Changes to a nanobody against a 4Fe-4S domain protein, and how each was predicted to affect binding

The target is a 4Fe-4S domain-containing protein from Desulfomonile tiedjei, and the sequence used may be a single domain of it: MIEQEFADIYPLTAENLAEYLPDIDCRECGFSSCIAFAEAIITAEAKVGQCSELAPEIASIIEKLSGFSPQAIPFNVMMESFSPGLIRVGDPDPSSPVIATGNFQETRRLLENILNACGINLFLLMSDTKGYSVDNAVVEKRFTPFEILKVITESEAGSFVNHRNLIIPGLARNISGQIKQSTGWQVAVGPVSGLELPLFLVKEGFANQSENI

The binder is a nanobody, and this is the sequence it started from: QVQLVESGGGLVQTGDSLRLSCAASGRPLSDFVMGWFRQAPGKERELVAAISRSGLLSYYADFAKGRFTISRDNAKNMLYLRMSSLKPEDTAVYYCAALKRYGRLKSVSDVDYWGQGTQVTVSS

Predicted starting complex, target first:
């Protein structure tokens, strides 16, 4: 088998993006609804700045995300994996979020690039996904409560944070209860698309952004 | 503008449980990161717990971990704090707090809107 699947960077849909718009359908952007505006942003027929009601933080992220494309990774590609462990993105502090993902080289590289471009500071908890991208690992049952507990324990992740909140990939929603039960951490199901992750984190209010700019 | 009104405070004994409520009006509660702060006599107002806009994530001060639970019901525009195993040092005015702007709710300087507070007194 050679089956092509995207490697954790699913495209933003208009429906996904609309969740981060004001949802008041005021039409001041020139579109009949916020969903119509979201579709126009996705197709590059509108710029996010046309919405005067949108929080600057969200608008900035949407603008920066336009530079990223979905990436397909063939199901059985054997690529270099990093050692499992806890990785810092940007300059996180003990209250920064902890995001569970896989140790696949391309997954880490793509997530770091997206997060750094958006100025998001957090910890990545890279479980051993046995040579699979994190989404393929979920499908093949290689992204598991056991591997998450193992990496939390071996990396001493709990010593670097002042909370026990863990965000897991959207496709792993069906094991969120098992992860909570195994680890004792609170588990939130994150978005399916890594492109949505910066929007999700800023909207939830639990990620710090670098000053930056 | 949002108005925040706390209720549920009162006099209780050491070891008791108490549930505080905060009713929001004027804006949907889902617009805000929410939190509870407290101010004991002669002390600075301090964070007790915070909860994300959707309620998926929550944070607790060290003294609250294991004893207090923050929760929200966005459909009813309500924020809650369940306090158990209360101690005399929990005696304080408890404030509902809302953060509209994107950012983290960690200190008094982060808060955009305050309630007027509800007194909790824990007797020995």
């Amino acid at each position: 088998m050679i089956e092509q699947e995207f490697a954790d960077i699913y495209p933003l849909t208009a429906e996904n993006l609309a969740e981060y718009l004001p949802d008041i359908d005021c039409r001041e952007c020139g579109f009949s609804s916020c969903i119509a505006f979201a579709e126009a942003i996705i197709t590059a027929e509108a710029k996010v700045g046309q919405c005067s009601e949108l929080a600057p933080e969200i608008a900035s992220i949407i603008e920066k995300l336009s530079g990223f494309s979905p990436q397909a990774i063939p199901f059985n590609v054997m690529m270099e994996s990093f050692s499992p462990g806890l990785i810092r993105v940007g300059d996180p502090d003990p209250s920064s979020p902890v995001i569970a993902t896989g140790n696949f080289q391309e997954t880490r590289r793509l997530l770091e690039n997206i997060l750094n471009a958006c100025g998001i500071n957090l910890f990545l908890l890279m479980s051993d996904t046995k040579g699979y991208s994190v989404d393929n690992a979920v499908v093949e049952k290689r992204f598991t409560p056991f591997e998450i507990l193992k990496v939390i324990t071996e990396s001493e992740a709990g010593s670097f944070v002042n909370h026990r909140n863990l965000i897991i990939p959207g496709l792993a929603r069906n094991i969120s209860g098992q992860i909570k039960q195994s680890t004792g951490w609170q588990v939130a199901v994150g978005p399916v698309s890594g492109l949505e992750l910066p929007l999700f984190l800023v909207k939830e209010g639990f990620a710090n952004q670098s000053e930056n700019i | 503008q949002v108005q925040l009104v706390e209720s549920g405070g009162g006099l209780v004994q050491t070891g008791d449980s108490l549930r505080l409520s905060c009713a929001a009006s004027g804006r949907p509660l889902s617009d805000f990161v929410m939190g509870w702060f407290r101010q004991a006599p002669g002390k600075e107002r301090e964070l007790v717990a915070a909860i994300s806009r959707s309620g998926l994530l929550s944070y607790y001060a060290d003294f609250a971990k294991g004893r207090f639970t923050i929760s929200r019901d966005n459909a009813k525009n309500m924020l809650y704090l369940r306090m158990s195993s209360l101690k005399p040092e929990d005696t304080a005015v408890y404030y509902c707090a809302a953060l509209k702007r994107y950012g983290r709710l960690k200190s008094v300087s982060d808060v955009d809107y305050w309630g007027q507070g509800t007194q909790v007194t824990v007797s020995s």

Every structure here is a computed model, and every statement about better or worse binding is a prediction, not a measurement.

The first candidate carried one change, L56F. Binder residues are counted straight along the chain, not by an antibody scheme, and L56 sits in CDR2. In the starting design, which was the first baseline, its side chain packed against the target's A188 and F200. The change is expected to hurt, by a large margin, so the baseline stayed as it was. The model could not place F56 with any confidence, so there are no new contacts to read. A likely reason is size: phenylalanine is bulkier than leucine and may not fit the same space.

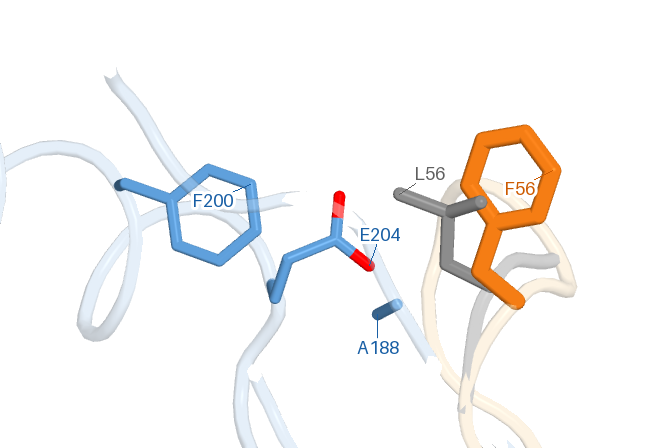
Close-up of L56F near the target's A188, F200 and E204, with the old side chain in gray, the new one in orange and the target's residues in blue. The close-ups each come from a single predicted structure, whose polar contacts are dashed; the text goes by what most predictions agree on, which may be fewer bonds.

The next candidate combined V33N in CDR1 with K100R in CDR3. V33 made only light contact with the target's E204, G205 and F206, and K100 had no lasting contact at all. Together the two changes are expected to hurt badly, and the baseline was kept. Neither new residue settled into a reliable position. V33N puts a polar side chain where a greasy one had been, which may matter, but the pair was never split, so the blame can't be assigned.

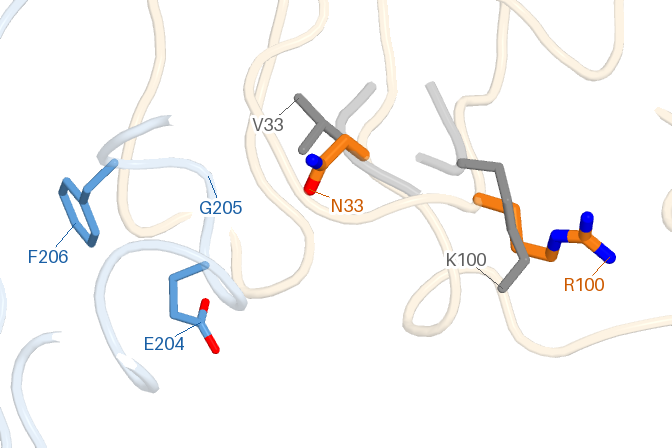
Close-up of V33N and K100R, with the target's E204, G205 and F206 drawn.

Then came S58T in CDR2 together with R104Q in CDR3. The backbone of S58 hydrogen-bonded to the target's N165. R104 formed a salt bridge with D93, hydrogen-bonded to S95, and packed on F206, A207 and N208. This pair is expected to help, and the design carrying T58 and Q104 became the new baseline. T58 kept the backbone bond to N165. Q104 gave up the salt bridge, but its side chain now bonded to N208 and to the backbone of S95 and F206, its own backbone also bonded to N208, and the packing stayed. Glutamine's amide can both give and accept hydrogen bonds, which probably suits this polar stretch of loop. How much each change contributed is unknown.

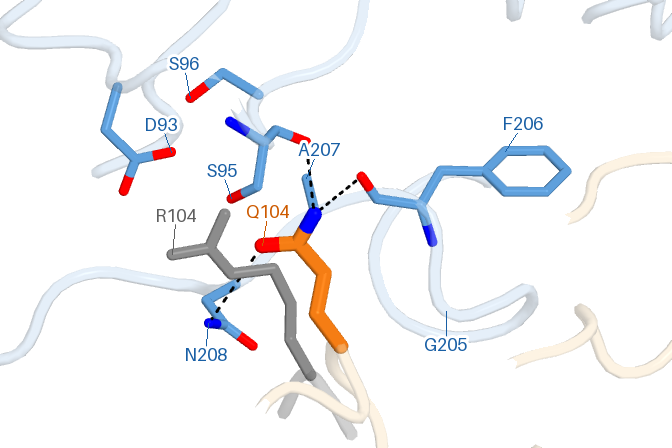
Close-up of R104Q, with the target's D93, S95, S96, G205, F206, A207 and N208 drawn.

S54G was tried next, on that new baseline. S54, in CDR2, hydrogen-bonded to the target's E204 twice over, once through its backbone and once through its side chain. Losing that side chain is expected to hurt a great deal, and the change was dropped. G54 still made the backbone bond to E204, but it has no hydroxyl to make the other. The simplest inference is that the serine hydroxyl next to this acidic residue was worth having.

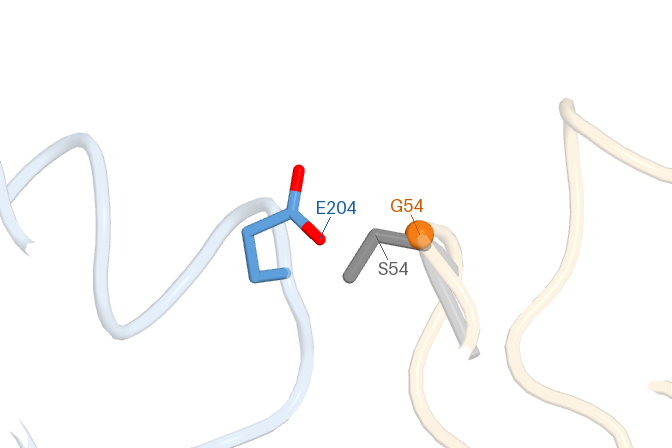
Close-up of S54G, with the target's E204 drawn.

Y102F followed, in CDR3. Y102 lay against the target's A55, E57, I58, V202 and K203. The only difference between the two side chains is tyrosine's hydroxyl. Its removal is expected to hurt, plainly though not drastically, and the baseline did not move. F102 packed on the same five residues, and no hydrogen bond from the old hydroxyl had been seen, so the contacts do not explain this result.

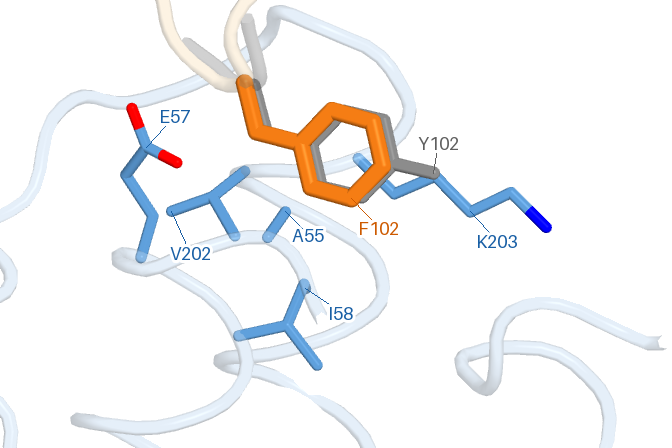
Close-up of Y102F, with the target's A55, E57, I58, V202 and K203 drawn.

One position along, G103D was the next change. G103 paired backbone to backbone with the target's V202 through a hydrogen bond. In the prediction this candidate did far worse than the baseline and was set aside. D103 lost the bond to V202 and only grazed G205. S52 regained contact with E204, but Q104 lost its backbone bond to N208. Glycine has no side chain, so the likely problem is that aspartate's bulk and charge did not fit where the two backbones had met closely.

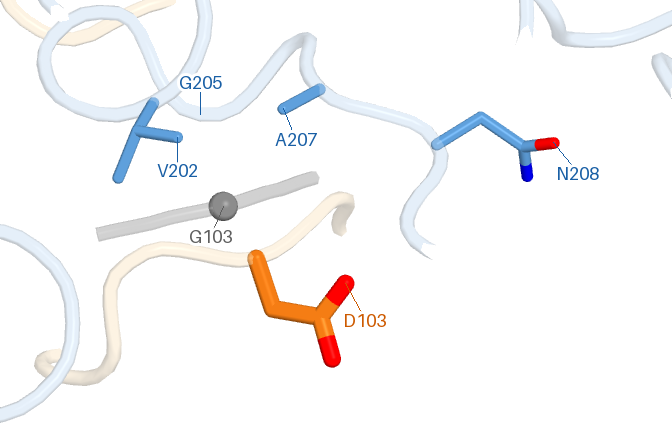
Close-up of G103D, with the target's V202, G205, A207 and N208 drawn.

Another candidate paired R53N in CDR2 with R101Q in CDR3. The side chain of R53 hydrogen-bonded to the backbone of the target's K203, while its own backbone bonded to the backbone of E204. R101 made only slight contact with E57. The pair is expected to hurt severely, so both arginines stayed in the baseline. Neither replacement could be positioned with confidence. Asparagine is shorter than arginine and carries no charge, so it may not replace what R53 did, though the R101 change could share the blame.

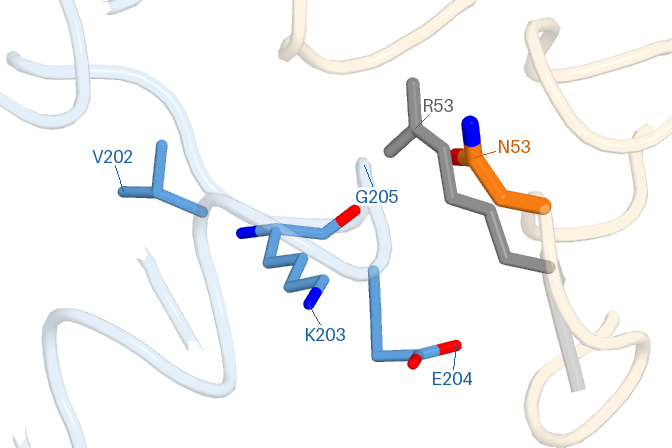
Close-up of R53N, with the target's V202, K203, E204 and G205 drawn.

L56G and Q104R were then made together. In the current baseline, L56 packed only on the target's A188, while Q104 held its network of hydrogen bonds to S95, F206 and N208 and packed on F206, A207 and N208. The combination is expected to hurt, by a clear but not extreme margin, and was not carried forward. G56 picked up a backbone bond to Q186. R104 kept a hydrogen bond to S95 and packing on F206 and N208, but the rest of glutamine's bonds were gone, as was G103's bond to V202. Fewer polar contacts at 104 may be part of the reason, but the glycine cannot be ruled out.

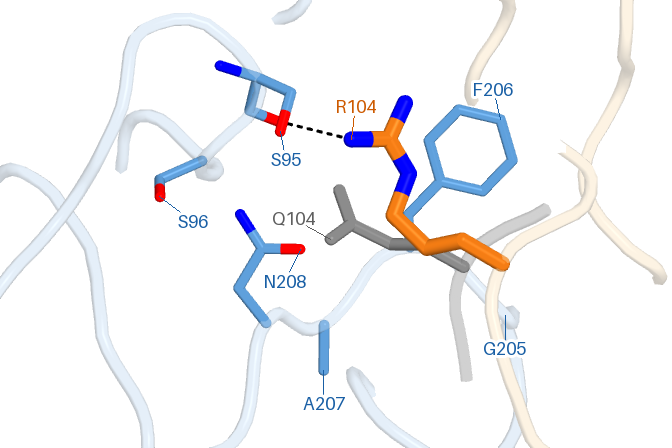
Close-up of Q104R, with the target's S95, S96, G205, F206, A207 and N208 drawn.

The tyrosine came up again with Y102R. As before, Y102 packed across A55, E57, I58, V202 and K203 of the target. Arginine here is expected to hurt by a wide margin, and the baseline kept its tyrosine. The model gave no trustworthy position for R102. The surface under this residue includes the greasy side chains of A55, I58 and V202, which probably offer little to a charged group.

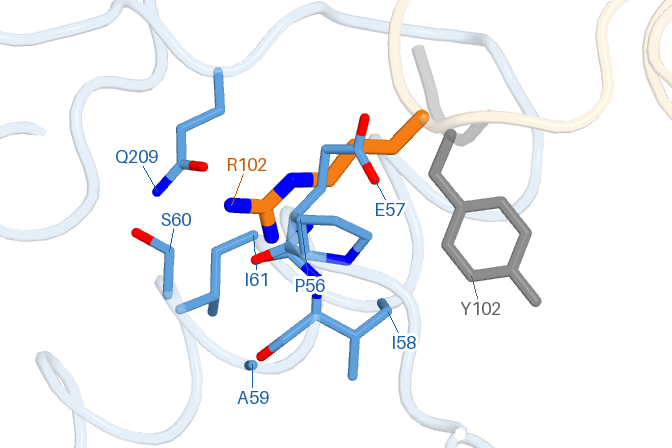
Close-up of Y102R laid onto the earlier design's pose, with the target's P56, E57, I58, A59, S60, I61 and Q209 drawn.

Two neighbors in CDR2 changed at once in the next candidate, R53S and S54F. R53 reached the backbone of K203 with its side chain and met the backbone of E204 with its own. S54 held E204 through both side chain and backbone. The forecast was strongly unfavorable, and neither change was kept. Both new residues were left without a dependable placement. Serine is much shorter than arginine, and phenylalanine cannot hydrogen-bond through its side chain, so both swaps gave up polar groups beside E204. Which one did more damage is not known.

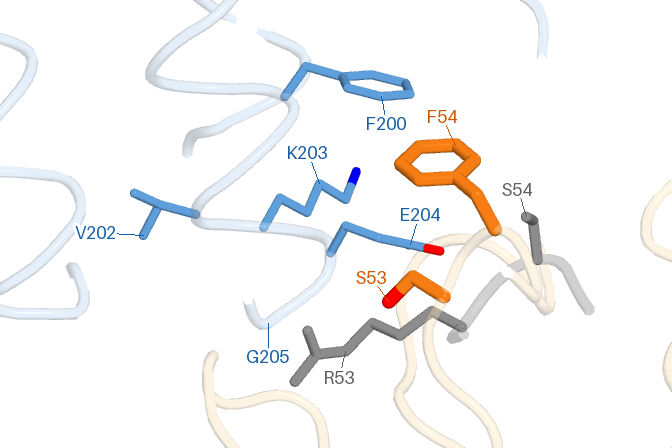
Close-up of R53S and S54F, with the target's F200, V202, K203, E204 and G205 drawn.

Y102I put a greasy, non-aromatic side chain in place of the tyrosine that covered A55, E57, I58, V202 and K203. It is expected to hurt, again by a large amount, so Y102 remained. I102 packed only on E57 and V202, and G103 lost its backbone bond to V202. S52 regained its bond to E204, which evidently did not make up for this. The reduced coverage of the target is the likeliest reason.

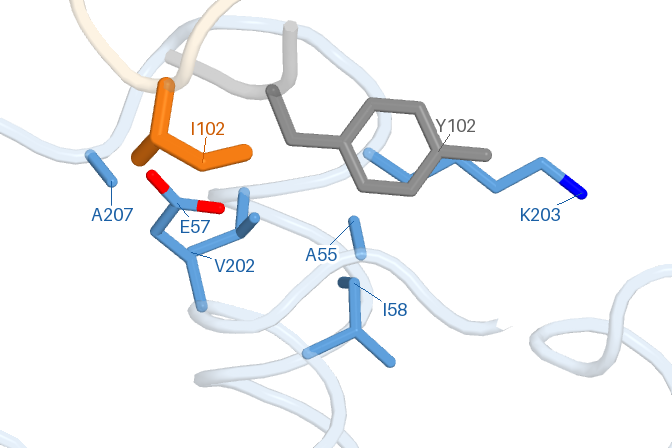
Close-up of Y102I, with the target's A55, E57, I58, V202, K203 and A207 drawn.

Q104N kept the same amide group but shortened the side chain by one carbon. Q104 bonded to S95, F206 and N208 and packed on F206, A207 and N208. This small-looking change is expected to hurt badly, and it was rejected. N104 packed only on F206 and made a backbone-to-backbone bond with G205. Its contacts with S95, A207 and N208 vanished, and G103 lost its bond to V202 as well. Asparagine probably cannot reach what glutamine reached.

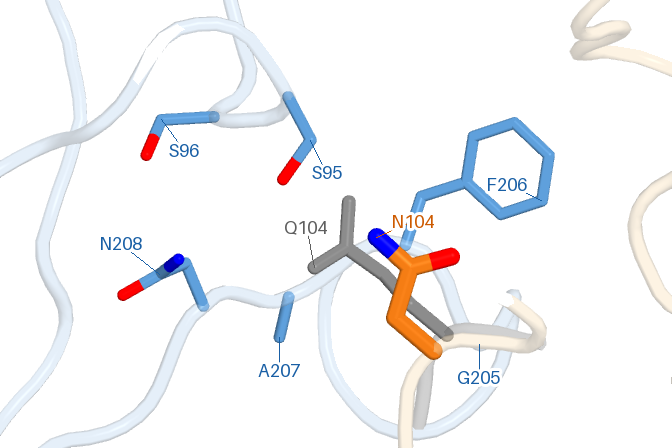
Close-up of Q104N, with the target's S95, S96, G205, F206, A207 and N208 drawn.

R53W tested position 53 by itself. R53 still had its side-chain bond to the backbone of K203 and its backbone bond to E204. Tryptophan is expected to hurt greatly, and the arginine stayed. W53 had no reliable position in the model. Tryptophan is large, flat and uncharged, so it is a poor stand-in for a long, positively charged side chain beside E204.

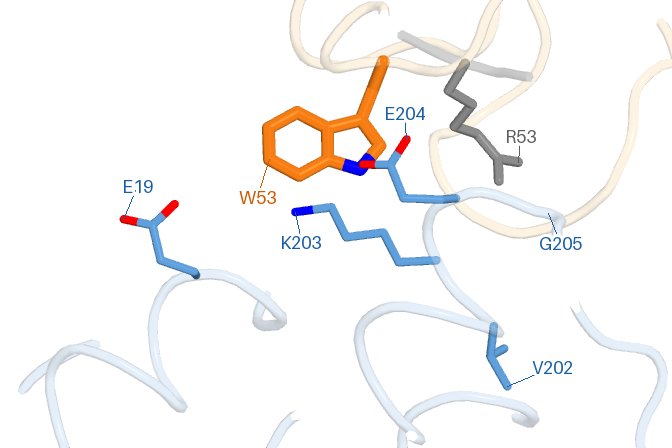
Close-up of R53W, with the target's E19, V202, K203, E204 and G205 drawn.

Position 56 returned with L56S. L56 packed on the target's A188 and nothing else. The change is expected to help, and S56 entered the baseline. The serine made only glancing contact with Q186, V187, A188, E204 and F206, so no strong new bond accounts for the gain. Perhaps a small polar side chain simply suits this thinly contacted spot better than a greasy one.

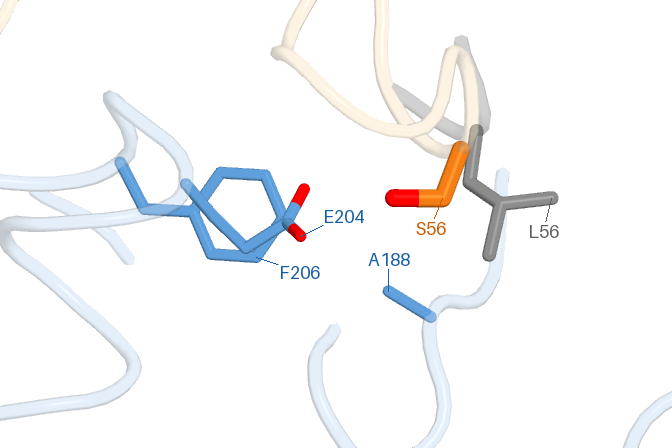
Close-up of L56S, with the target's A188, E204 and F206 drawn.

T58A was made on top of that. T58 hydrogen-bonded to N165 through its backbone and to Q186 through its side chain. Even with the second bond at stake, the change is expected to help, and A58 replaced T58 in the baseline. The backbone bond to N165 survived. Nearby, S52 regained its bond to E204, L57 packed on V187, and Y59 packed on F206. A smaller side chain may have let these neighbors settle closer, though that is only a guess.

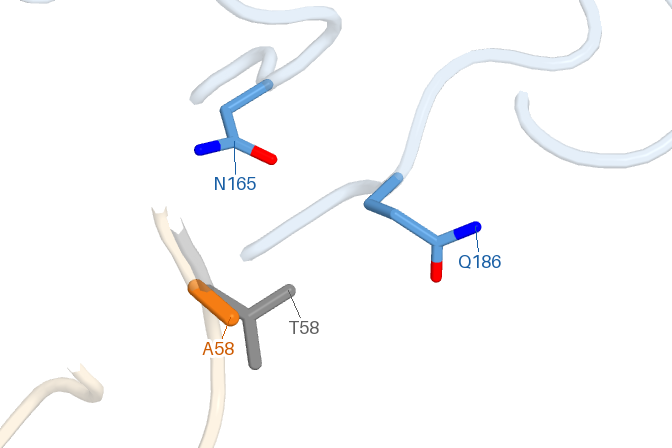
Close-up of T58A, with the target's N165 and Q186 drawn.

S52A removed a hydroxyl from CDR2. S52 hydrogen-bonded to the target's E204 and packed on F206. The change is expected to make little difference either way, and the baseline kept its serine. A52 lost the hydrogen bond but packed on both E204 and F206. S54 also bonds to E204, which may be why the loss was tolerated.

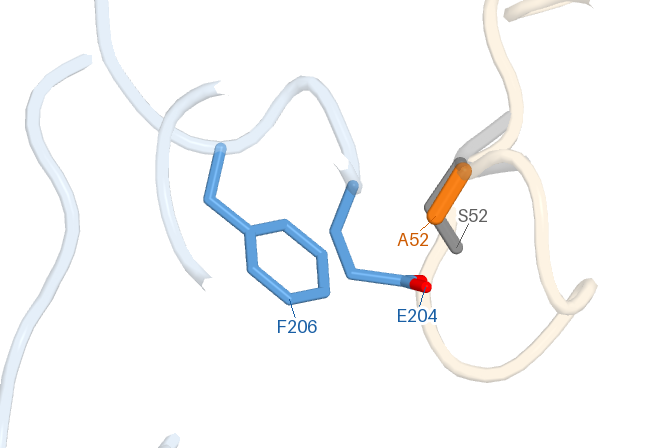
Close-up of S52A, with the target's E204 and F206 drawn.

Y102V replaced the tyrosine with a small, greasy, branched residue. Y102 still packed on A55, E57, I58, V202 and K203. The prediction showed no real change, so tyrosine was retained. V102 kept contact with E57, I58, V202 and K203, losing only A55. Holding on to most of the packing probably explains why it kept pace.

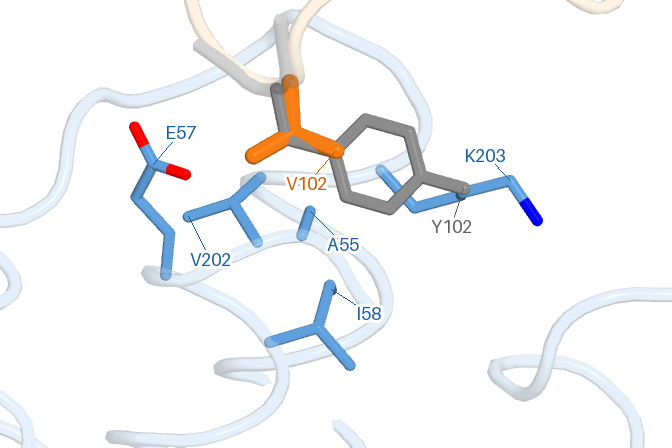
Close-up of Y102V, with the target's A55, E57, I58, V202 and K203 drawn.

The best design overall is therefore the baseline that came out of T58A. It differs from the start by L56S, S58A and R104Q, and is predicted to bind far better than the start: QVQLVESGGGLVQTGDSLRLSCAASGRPLSDFVMGWFRQAPGKERELVAAISRSGSLAYYADFAKGRFTISRDNAKNMLYLRMSSLKPEDTAVYYCAALKRYGQLKSVSDVDYWGQGTQVTVSS

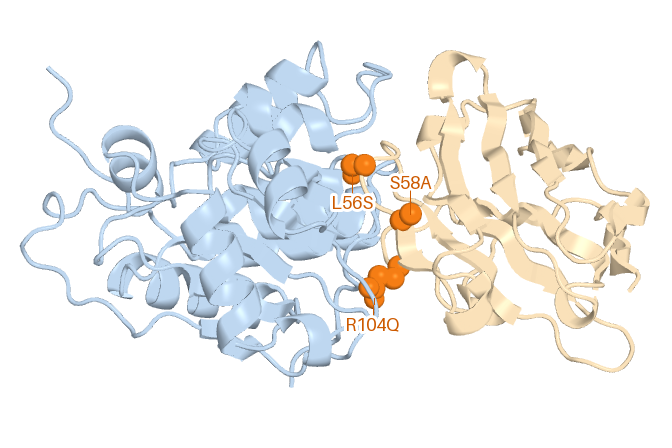
The whole final complex, with the target in pale blue, the binder in pale orange, and the side chains that differ from the start shown as orange spheres.

As for what this target wants from a binder, the predictions favor a polar CDR2 edge along K203 and E204. Position 53 should stay arginine: tryptophan alone was far worse, and asparagine and serine fared badly too, though each came with a second change. Position 54 wants serine's hydroxyl facing E204. At 52, serine and alanine look interchangeable. Position 56 favors a small polar serine over leucine, and phenylalanine should be avoided; glycine was only seen alongside another change. Position 58 works through its backbone bond to N165, and alanine is preferred there over threonine.

In CDR3, position 102 needs a side chain that covers the surface around E57, I58, V202 and K203. Tyrosine and valine serve about equally well, while arginine and isoleucine are best avoided. Phenylalanine also looked worse, for reasons the contacts do not show. Position 103 should remain glycine, with its backbone against V202, and not become aspartate. Position 104 wants glutamine, long enough to bond with S95, F206 and N208; asparagine is too short a substitute, and the case against arginine is less certain because it always changed along with something else. In the final model, K106 forms the salt bridge to D93 that R104 once made, so that acidic residue still has a partner. L57 and Y59, which pack on F206 and its surroundings, and K65, which bonds to the backbone of N162, were never varied. Keeping them is the cautious choice, not a tested one.